# A nanobody against a bacterial prismane/CO dehydrogenase family protein

The nanobody covered a largely nonpolar surface on its target, a bacterial protein of the prismane/CO dehydrogenase family. Loops made up most of this surface, presenting prolines, phenylalanines and an isoleucine alongside a short polar stretch. All structures described here were computed, and each reported effect rests on a prediction model's assessment of the interface, not on a measurement.

Target sequence, possibly one domain of the protein: MHEGCSGSFQDGKQIVEKLRMMGFSNQTMPIPLFITCECGKTFEMVTFEDRCENCGMVYGVTPCHAFDPINVMAAGINYK

Starting nanobody: EVQLVESGGGLVQAGGSLRLSCVASGIGANLDFMAWYRQPPGNERDWVATIVEEKLYYADSVKGRFTVSRDNAKNTLYLQMNSLEPEDTATYYCWDVGNFIWGQGTLVTVSS

Folding the sequences together gives this model.
Amino acid sequence: MHEGCSGSFQDGKQIVEKLRMMGFSNQTMPIPLFITCECGKTFEMVTFEDRCENCGMVYGVTPCHAFDPINVMAAGINYK
Amino acid sequence: EVQLVESGGGLVQAGGSLRLSCVASGIGANLDFMAWYRQPPGNERDWVATIVEEKLYYADSVKGRFTVSRDNAKNTLYLQMNSLEPEDTATYYCWDVGNFIWGQGTLVTVSS
């Protein structure tokens, strides 16, 4: 499976599910990203799946797109 | 398909230096978004440094001691490691993030 960076994703749930399937959710990212959460707080995203420390919103980004915070997408509050 | 081969690992005394190389080959090989990661014995693989286009990023634990560079003519990524400490002991991997290809790794052992 070589599609870790391919395809269009319409929401963060799809991204997070792909990351989990690949085993990359807890992998540290190659670029430190600072994310402004929908709740208004800015947090440092350290792993490809991470969450806002203030509200618990779960975010994901695929490795190929982890060069720009605009590619980070929300999956949901405390998304399981 | 792109392939990555790391080299330059070995045994070195604390305070010493090593330069790792990562040679990319194959159709589509480029060095546009590359990273170095390391996996210490018995631990998870962790980020070390990244080069993306003209920007460089380093983990706090290696800032000032490690330097990433590349030679696009040779399709080679380098990691210059200075002031090595026993905590730097790990298998070092290069990662072509854009192509989602990992190298097989090169072992660095830093003795006290």
């Amino acid at each position: 499976m070589h599609e870790g960076c391919s395809g269009s994703f319409q929401d963060g749930k799809q991204i997070v599910e792909k990351l989990r399937m690949m085993g990359f959710s807890n992998q540290t990212m190659p670029i430190p990203l600072f994310i402004t959460c929908e709740c208004g707080k800015t947090f440092e995203m350290v792993t490809f799946e991470d969450r806002c420390e203030n509200c618990g919103m779960v975010y994901g980004v695929t490795p190929c797109h982890a060069f720009d915070p605009i590619n980070v997408m929300a999956a949901g509050i405390n998304y399981k | 398909e792109v392939q990555l081969v790391e080299s330059g690992g070995g045994l070195v005394q604390a305070g010493g230096s090593l330069r790792l190389s990562c040679v990319a080959s194959g159709i589509g090989a480029n060095l546009d978004f590359m990273a170095w990661y390391r996996q210490p014995p018995g631990n998870e693989r962790d980020w070390v440094a990244t080069i993306v286009e003209e920007k460089l990023y380093y983990a706090d634990s290696v800032k000032g001691r490690f330097t990433v560079s590349r030679d696009n003519a040779k399709n080679t990524l380098y990691l210059q490691m200075n002031s090595l400490e026993p905590e730097d002991t790990a298998t070092y991997y290069c990662w072509d993030v854009g192509n989602f290809i990992w190298g097989q790794g090169t072992l660095v052992t830093v003795s006290s």

Residues are numbered sequentially along each chain, not by an antibody scheme. In the starting model, the binder's framework residues Tyr37, Arg45, Asp46 and Trp47 formed hydrogen bonds along target Gln27, Thr28 and Pro30. Its CDR1 and CDR2 loops lay around target Pro30 and Ile31, while CDR3 covered the area around target Phe24 and Pro63. A script chose the edits, and each mutant was compared with its parent, the best design up to that point.

## Glutamate in place of Tyr57

With glutamate in place of Tyr57 in the binder's CDR2, computed binding went down sharply. The tyrosine had rested against target Ile31, whereas the mutant could not be placed on the target with confidence. A carboxylate was probably a poor substitute for a broad ring beside that hydrocarbon side chain. The starting design remained the parent.

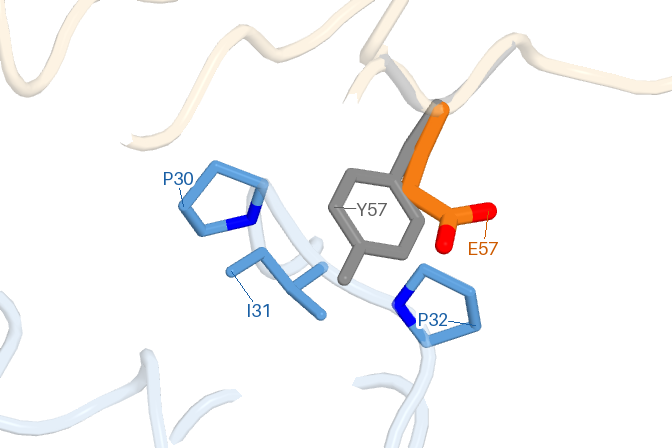
Glutamate (orange) in place of binder Tyr57 (gray), laid onto the parent's pose, with target Pro30, Ile31 and Pro32 in blue. Only one of the repeated predictions is pictured each time, with dashes for its possible hydrogen bonds; a bond that most other predictions lack is treated as absent in the text.

## Methionine in place of Phe33

The mutant with methionine in place of Phe33, in CDR1, was predicted to bind far more weakly and was dropped. The parent's phenyl ring touched target Pro30, Ile31 and Phe67, but no reliable arrangement emerged for the mutant. Methionine is also nonpolar, which suggested that the shape and rigidity of the ring mattered as well.

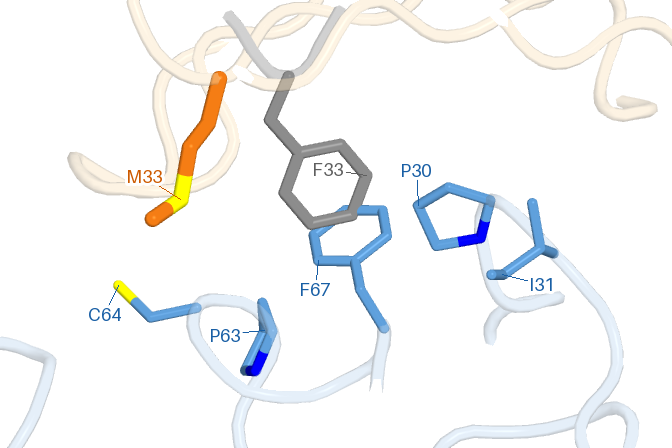
Methionine in place of binder Phe33, with target Pro30, Ile31 and Phe67.

## Aspartate in place of Phe100

Aspartate in place of Phe100, in CDR3, came out far behind in the prediction and was not kept. The phenylalanine had lain against target Cys5, Met22, Phe24 and Pro63, and without it the binding mode was uncertain. A short, charged side chain that favors water was presumably ill suited to this patch of sulfur atoms and nonpolar rings.

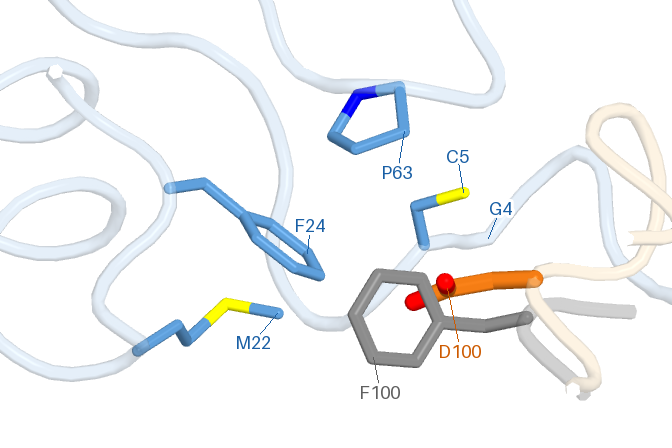
Aspartate in place of binder Phe100, with target Cys5, Met22, Phe24 and Pro63.

## Histidine in place of Tyr57

Computed binding went down steeply with histidine in place of Tyr57, so the parent stayed. The model gave no dependable complex to compare with the tyrosine's contact on target Ile31. Histidine kept an aromatic ring in CDR2, but this smaller, more polar ring may have covered the isoleucine poorly.

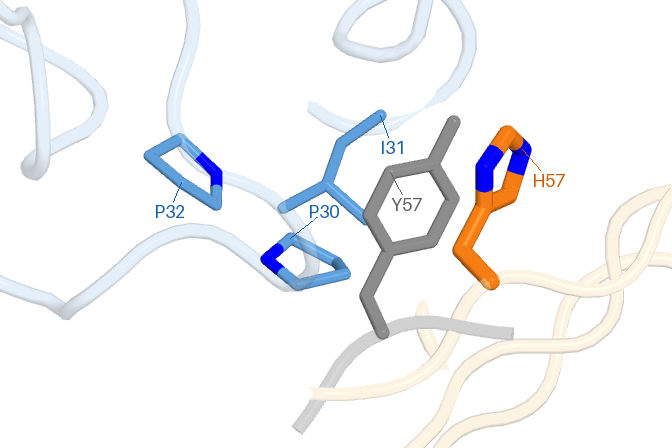
Histidine in place of binder Tyr57, with target Pro30, Ile31 and Pro32.

## Aspartate in place of Gly98

With aspartate in place of Gly98, in CDR3, the nanobody was predicted to bind much worse. The glycine had only grazed target Cys5 and Cys64, and the mutant's position was unresolved, so the contacts explained little. The loop may have needed glycine's backbone freedom, or had no room for a charged group. Glycine was retained.

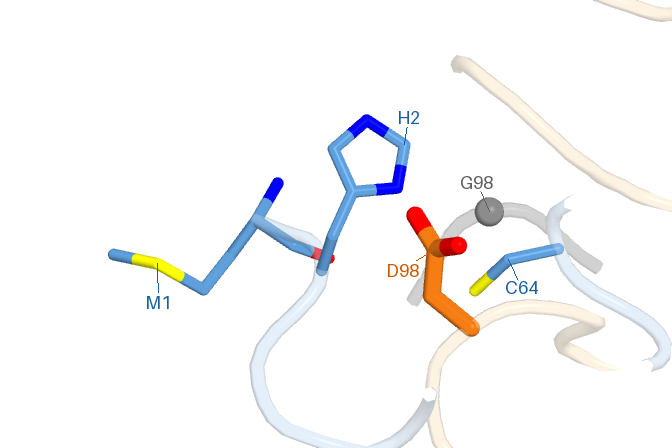
Aspartate in place of binder Gly98, with target Met1, His2 and Cys64.

## Tryptophan in place of Val97

Tryptophan in place of Val97 left the mutant far behind its parent in the prediction, and it was discarded. This CDR3 valine had fitted against target Pro30 and Pro63, while the mutant had no convincing fit. The much larger indole probably crowded a space that a compact side chain already filled.

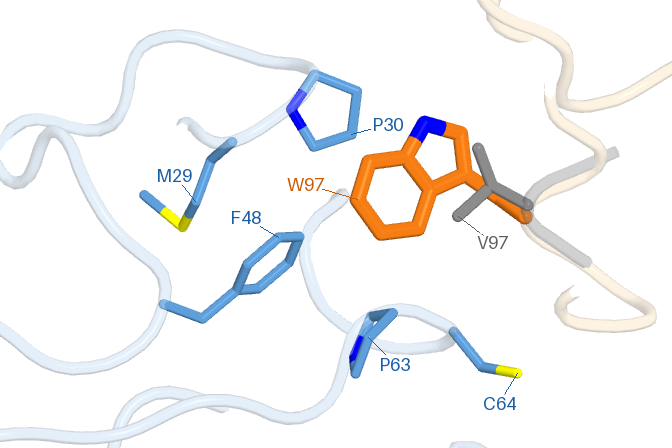
Tryptophan in place of binder Val97, laid onto the parent's pose, with target Pro30, Phe48 and Pro63.

## Tryptophan in place of Val52

With tryptophan in place of Val52, in CDR2, computed binding went up sharply. The valine had only brushed target Ile31, but the tryptophan lay against both Ile31 and Phe67. Binder Phe33 also gained a contact with target Cys64. The broad indole appeared to cover nonpolar surface that valine was too short to reach. This mutant became the parent.

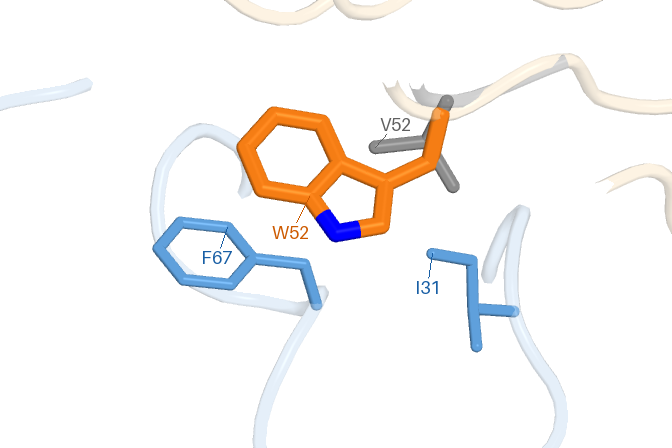
Tryptophan in place of binder Val52, with target Ile31 and Phe67.

## Aspartate in place of Tyr57

The mutant carrying aspartate in place of Tyr57 was predicted to bind much more weakly than the new parent and was set aside. In that parent the tyrosine reached target Pro32 as well as Ile31. The aspartate mutant could not be positioned reliably, and, as with glutamate, a likely cause was the exchange of a nonpolar contact surface for a charge.

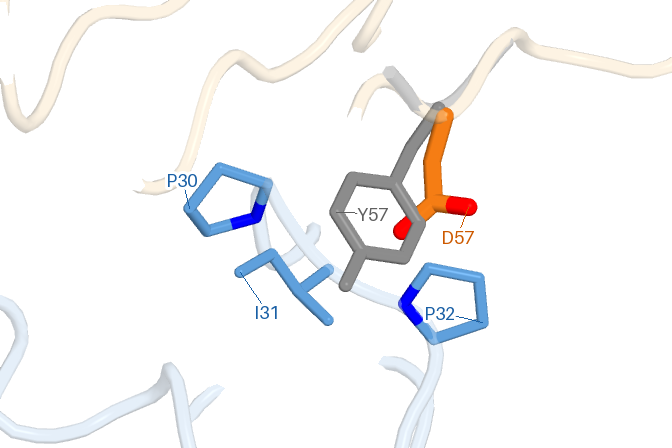
Aspartate in place of binder Tyr57, laid onto the parent's pose, with target Pro30, Ile31 and Pro32.

## Phenylalanine in place of Trp95

Phenylalanine in place of Trp95, in CDR3, sent computed binding far down. The tryptophan had spanned target Phe24, Pro30, Phe48 and Pro63, and the model found no clear binding mode without it. Although still aromatic, phenylalanine was probably too small to bridge that cluster. The parent kept its tryptophan.

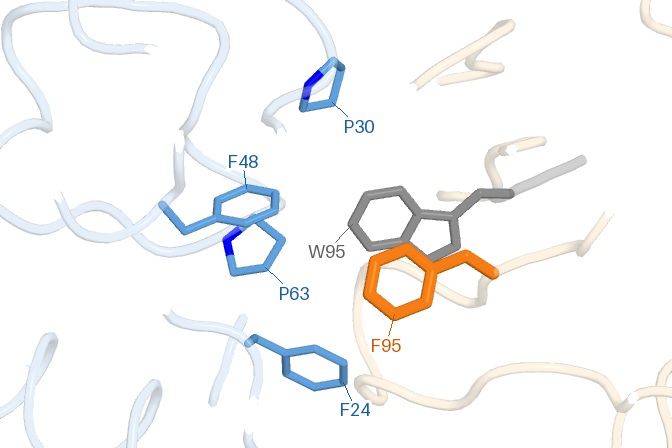
Phenylalanine in place of binder Trp95, with target Phe24, Pro30, Phe48 and Pro63.

## Asparagine in place of Tyr57

Asparagine in place of Tyr57 came out a long way behind in the prediction and was not carried forward. The complex was too uncertain to show what replaced the tyrosine's contacts with target Ile31 and Pro32. Because asparagine is neutral, charge alone could not account for the losses here, and the missing large ring was the likelier common cause.

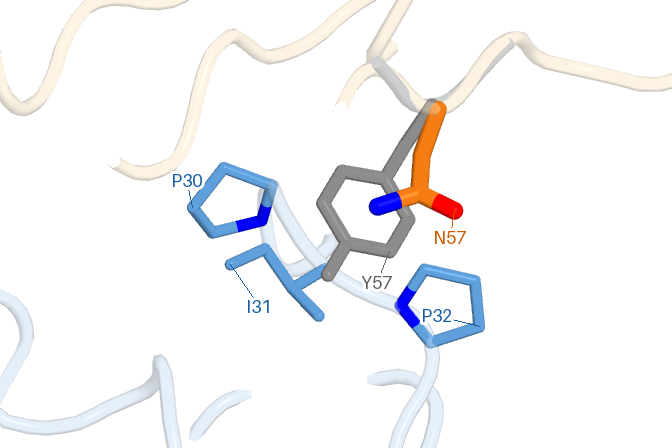
Asparagine in place of binder Tyr57, laid onto the parent's pose, with target Pro30, Ile31 and Pro32.

## Tyrosine in place of Phe33

With tyrosine in place of Phe33, the nanobody was predicted to bind far worse. The parent's ring sat among target Pro30, Ile31, Cys64 and Phe67, whereas the mutant had no trustworthy placement. The only addition was a hydroxyl, which may have lacked room or a hydrogen-bond partner in these nonpolar surroundings. Phenylalanine stayed.

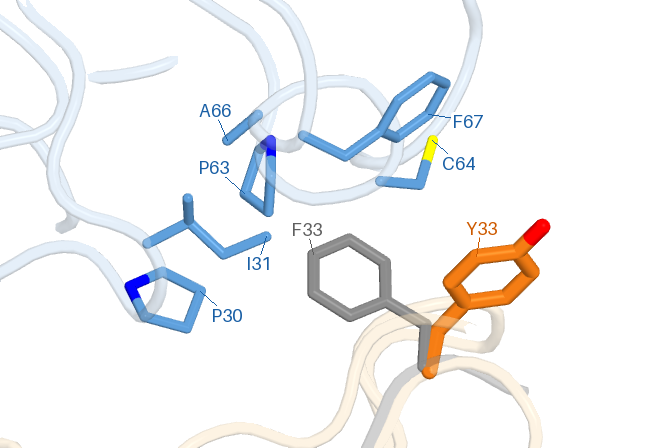
Tyrosine in place of binder Phe33, laid onto the parent's pose, with target Pro30, Ile31, Cys64 and Phe67.

## Isoleucine in place of Phe33

Computed binding went down by a large margin with isoleucine in place of Phe33, leaving the parent unchanged. The model did not settle on a complex for this mutant. Isoleucine is shorter and branches near the backbone, so it probably could not reproduce the flat ring's reach across target Pro30, Ile31, Cys64 and Phe67.

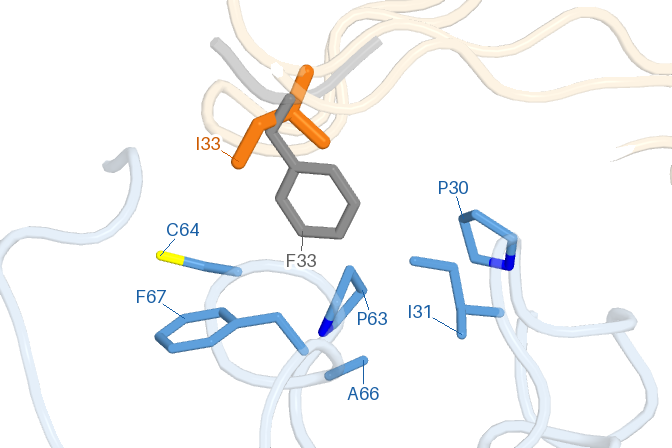
Isoleucine in place of binder Phe33, with target Pro30, Ile31, Cys64 and Phe67.

## Phenylalanine in place of Thr50

The mutant with phenylalanine in place of Thr50, in CDR2, was predicted to bind far more weakly and was rejected. The threonine had both touched target Pro30 and hydrogen-bonded to its backbone. The mutant's placement was doubtful, but a phenyl ring cannot make such a bond, and its bulk may also have crowded the proline.

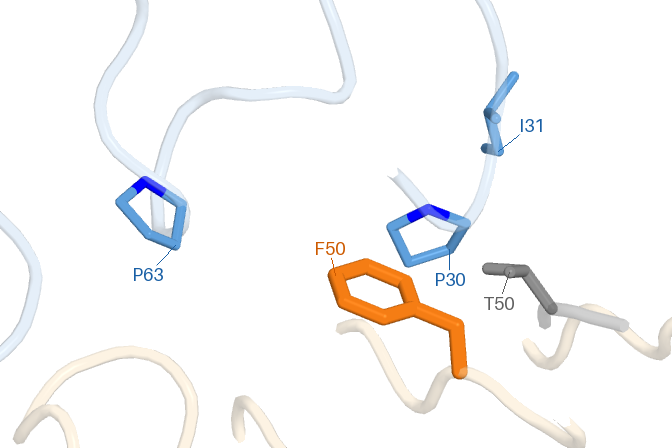
Phenylalanine in place of binder Thr50, with target Pro30, Ile31 and Pro63.

## Arginine in place of Glu53

Arginine in place of Glu53, in CDR2, came out ahead in the prediction. Neither residue touched the target consistently. Elsewhere, binder Phe33 lost its contact with target Cys64, and binder Trp95 and Val97 lost theirs with target Pro30, so the contacts did not explain the gain. Reversing the charge may have altered longer-range electrostatics or the loop's conformation. This mutant, carrying Trp52 and Arg53, became the parent.

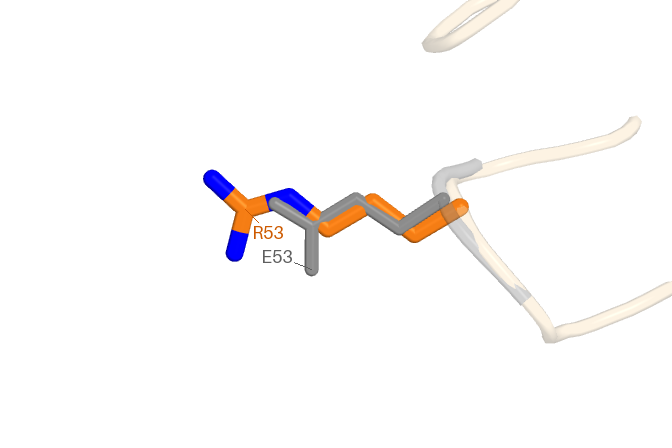
Arginine in place of binder Glu53, with no target residue close enough to be drawn.

## Leucine in place of Asn99

With leucine in place of Asn99, in CDR3, computed binding went down. In the parent, the asparagine's backbone formed a hydrogen bond with target His2, while the leucine made no lasting contact. Since the bond came from the main chain, the edit may have acted indirectly by shifting the loop. Asparagine was kept.

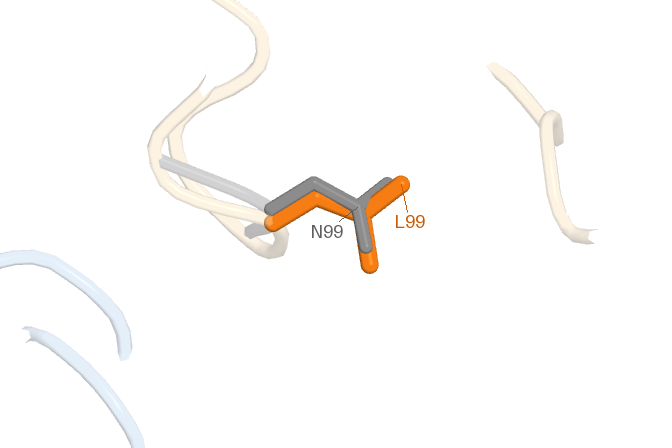
Leucine in place of binder Asn99, with no target residue near enough to be shown.

## Tryptophan in place of Phe33

The mutant with tryptophan in place of Phe33 was predicted to bind much worse and went no further. The indole still touched target Phe67 and picked up Ala66, but gave up Pro30 and Ile31. Binder Trp47 also lost its contact with target Pro32. The larger ring seemed unable to occupy the phenylalanine's site, loosening the fit along that target loop.

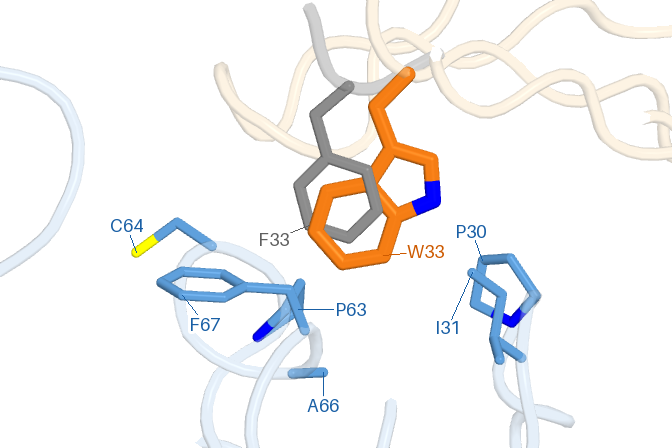
Tryptophan in place of binder Phe33, with target Pro30, Ile31, Ala66 and Phe67.

## Leucine in place of Tyr57

Leucine in place of Tyr57 came out far behind in the prediction, and the parent stood. Leucine kept the contact with target Ile31 but not the one with Pro32. Binder Trp47 lost both its own contact with target Pro32 and its hydrogen bond to the Pro30 backbone. Nonpolar character alone appeared insufficient, and the tyrosine ring may also have helped keep binder Trp47 seated.

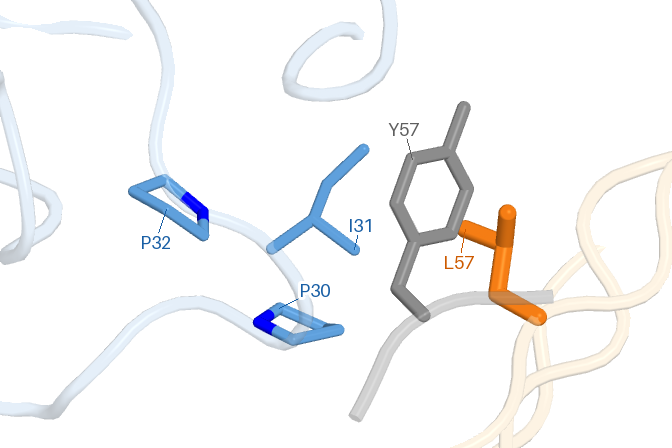
Leucine in place of binder Tyr57, with target Pro30, Ile31 and Pro32.

## Leucine in place of Trp52

With leucine in place of Trp52, the nanobody was predicted to bind much more weakly. Leucine touched target Phe67 but no longer Ile31. Binder Phe33 also lost target Ile31, and binder Trp47 lost target Pro32. New contacts from binder Thr50 to target Ile31 and from binder Val97 to target Pro30 did not compensate. Spanning Ile31 and Phe67 probably required the indole's breadth, and tryptophan was retained.

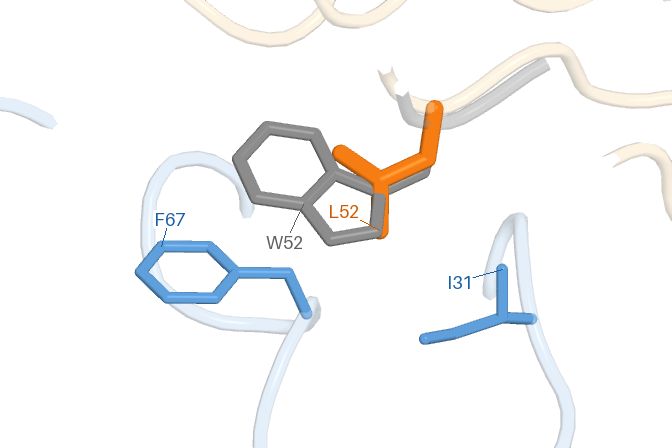
Leucine in place of binder Trp52, with target Ile31 and Phe67.

## Tryptophan in place of Val52 with arginine in place of Glu53

The best design overall carried tryptophan in place of Val52 and arginine in place of Glu53, both in CDR2. It was predicted to bind far more tightly than the starting nanobody, and its interface was modelled with confidence.

Final nanobody: EVQLVESGGGLVQAGGSLRLSCVASGIGANLDFMAWYRQPPGNERDWVATIWREKLYYADSVKGRFTVSRDNAKNTLYLQMNSLEPEDTATYYCWDVGNFIWGQGTLVTVSS

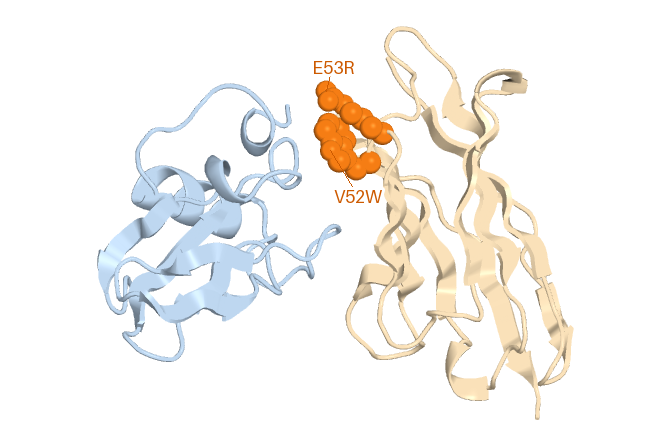
The whole final complex, with the target in pale blue, the binder in pale orange, and the binder's changed side chains, Trp52 and Arg53, as orange spheres.

## What the predictions favored

The predictions favored aromatic side chains closely matched in size to the target's nonpolar loops. Around target Pro30, Ile31, Pro32 and Phe67, the preferred binder residues were phenylalanine at 33, tryptophan at 52 and tyrosine at 57. Around target Phe24 and Pro63, they were tryptophan at 95 and phenylalanine at 100, with a compact valine at 97.

Binder Thr50 supplied a small side chain able to hydrogen-bond to the target backbone. Framework Tyr37, Arg45, Asp46 and Trp47 held the target stretch from Gln27 to Pro32, and binder Trp102 covered target Phe24, although these framework positions were never edited. The predictions also preferred binder Arg53, Gly98 and Asn99, each over a single alternative and for less certain reasons.

The edits to avoid were those that traded a contacting ring for a charged, polar or aliphatic side chain, swapped it for another ring, or put a bulky aromatic at binder position 50 or 97. Added bulk raised computed binding at position 52, where a small side chain had fallen just short of a nonpolar surface.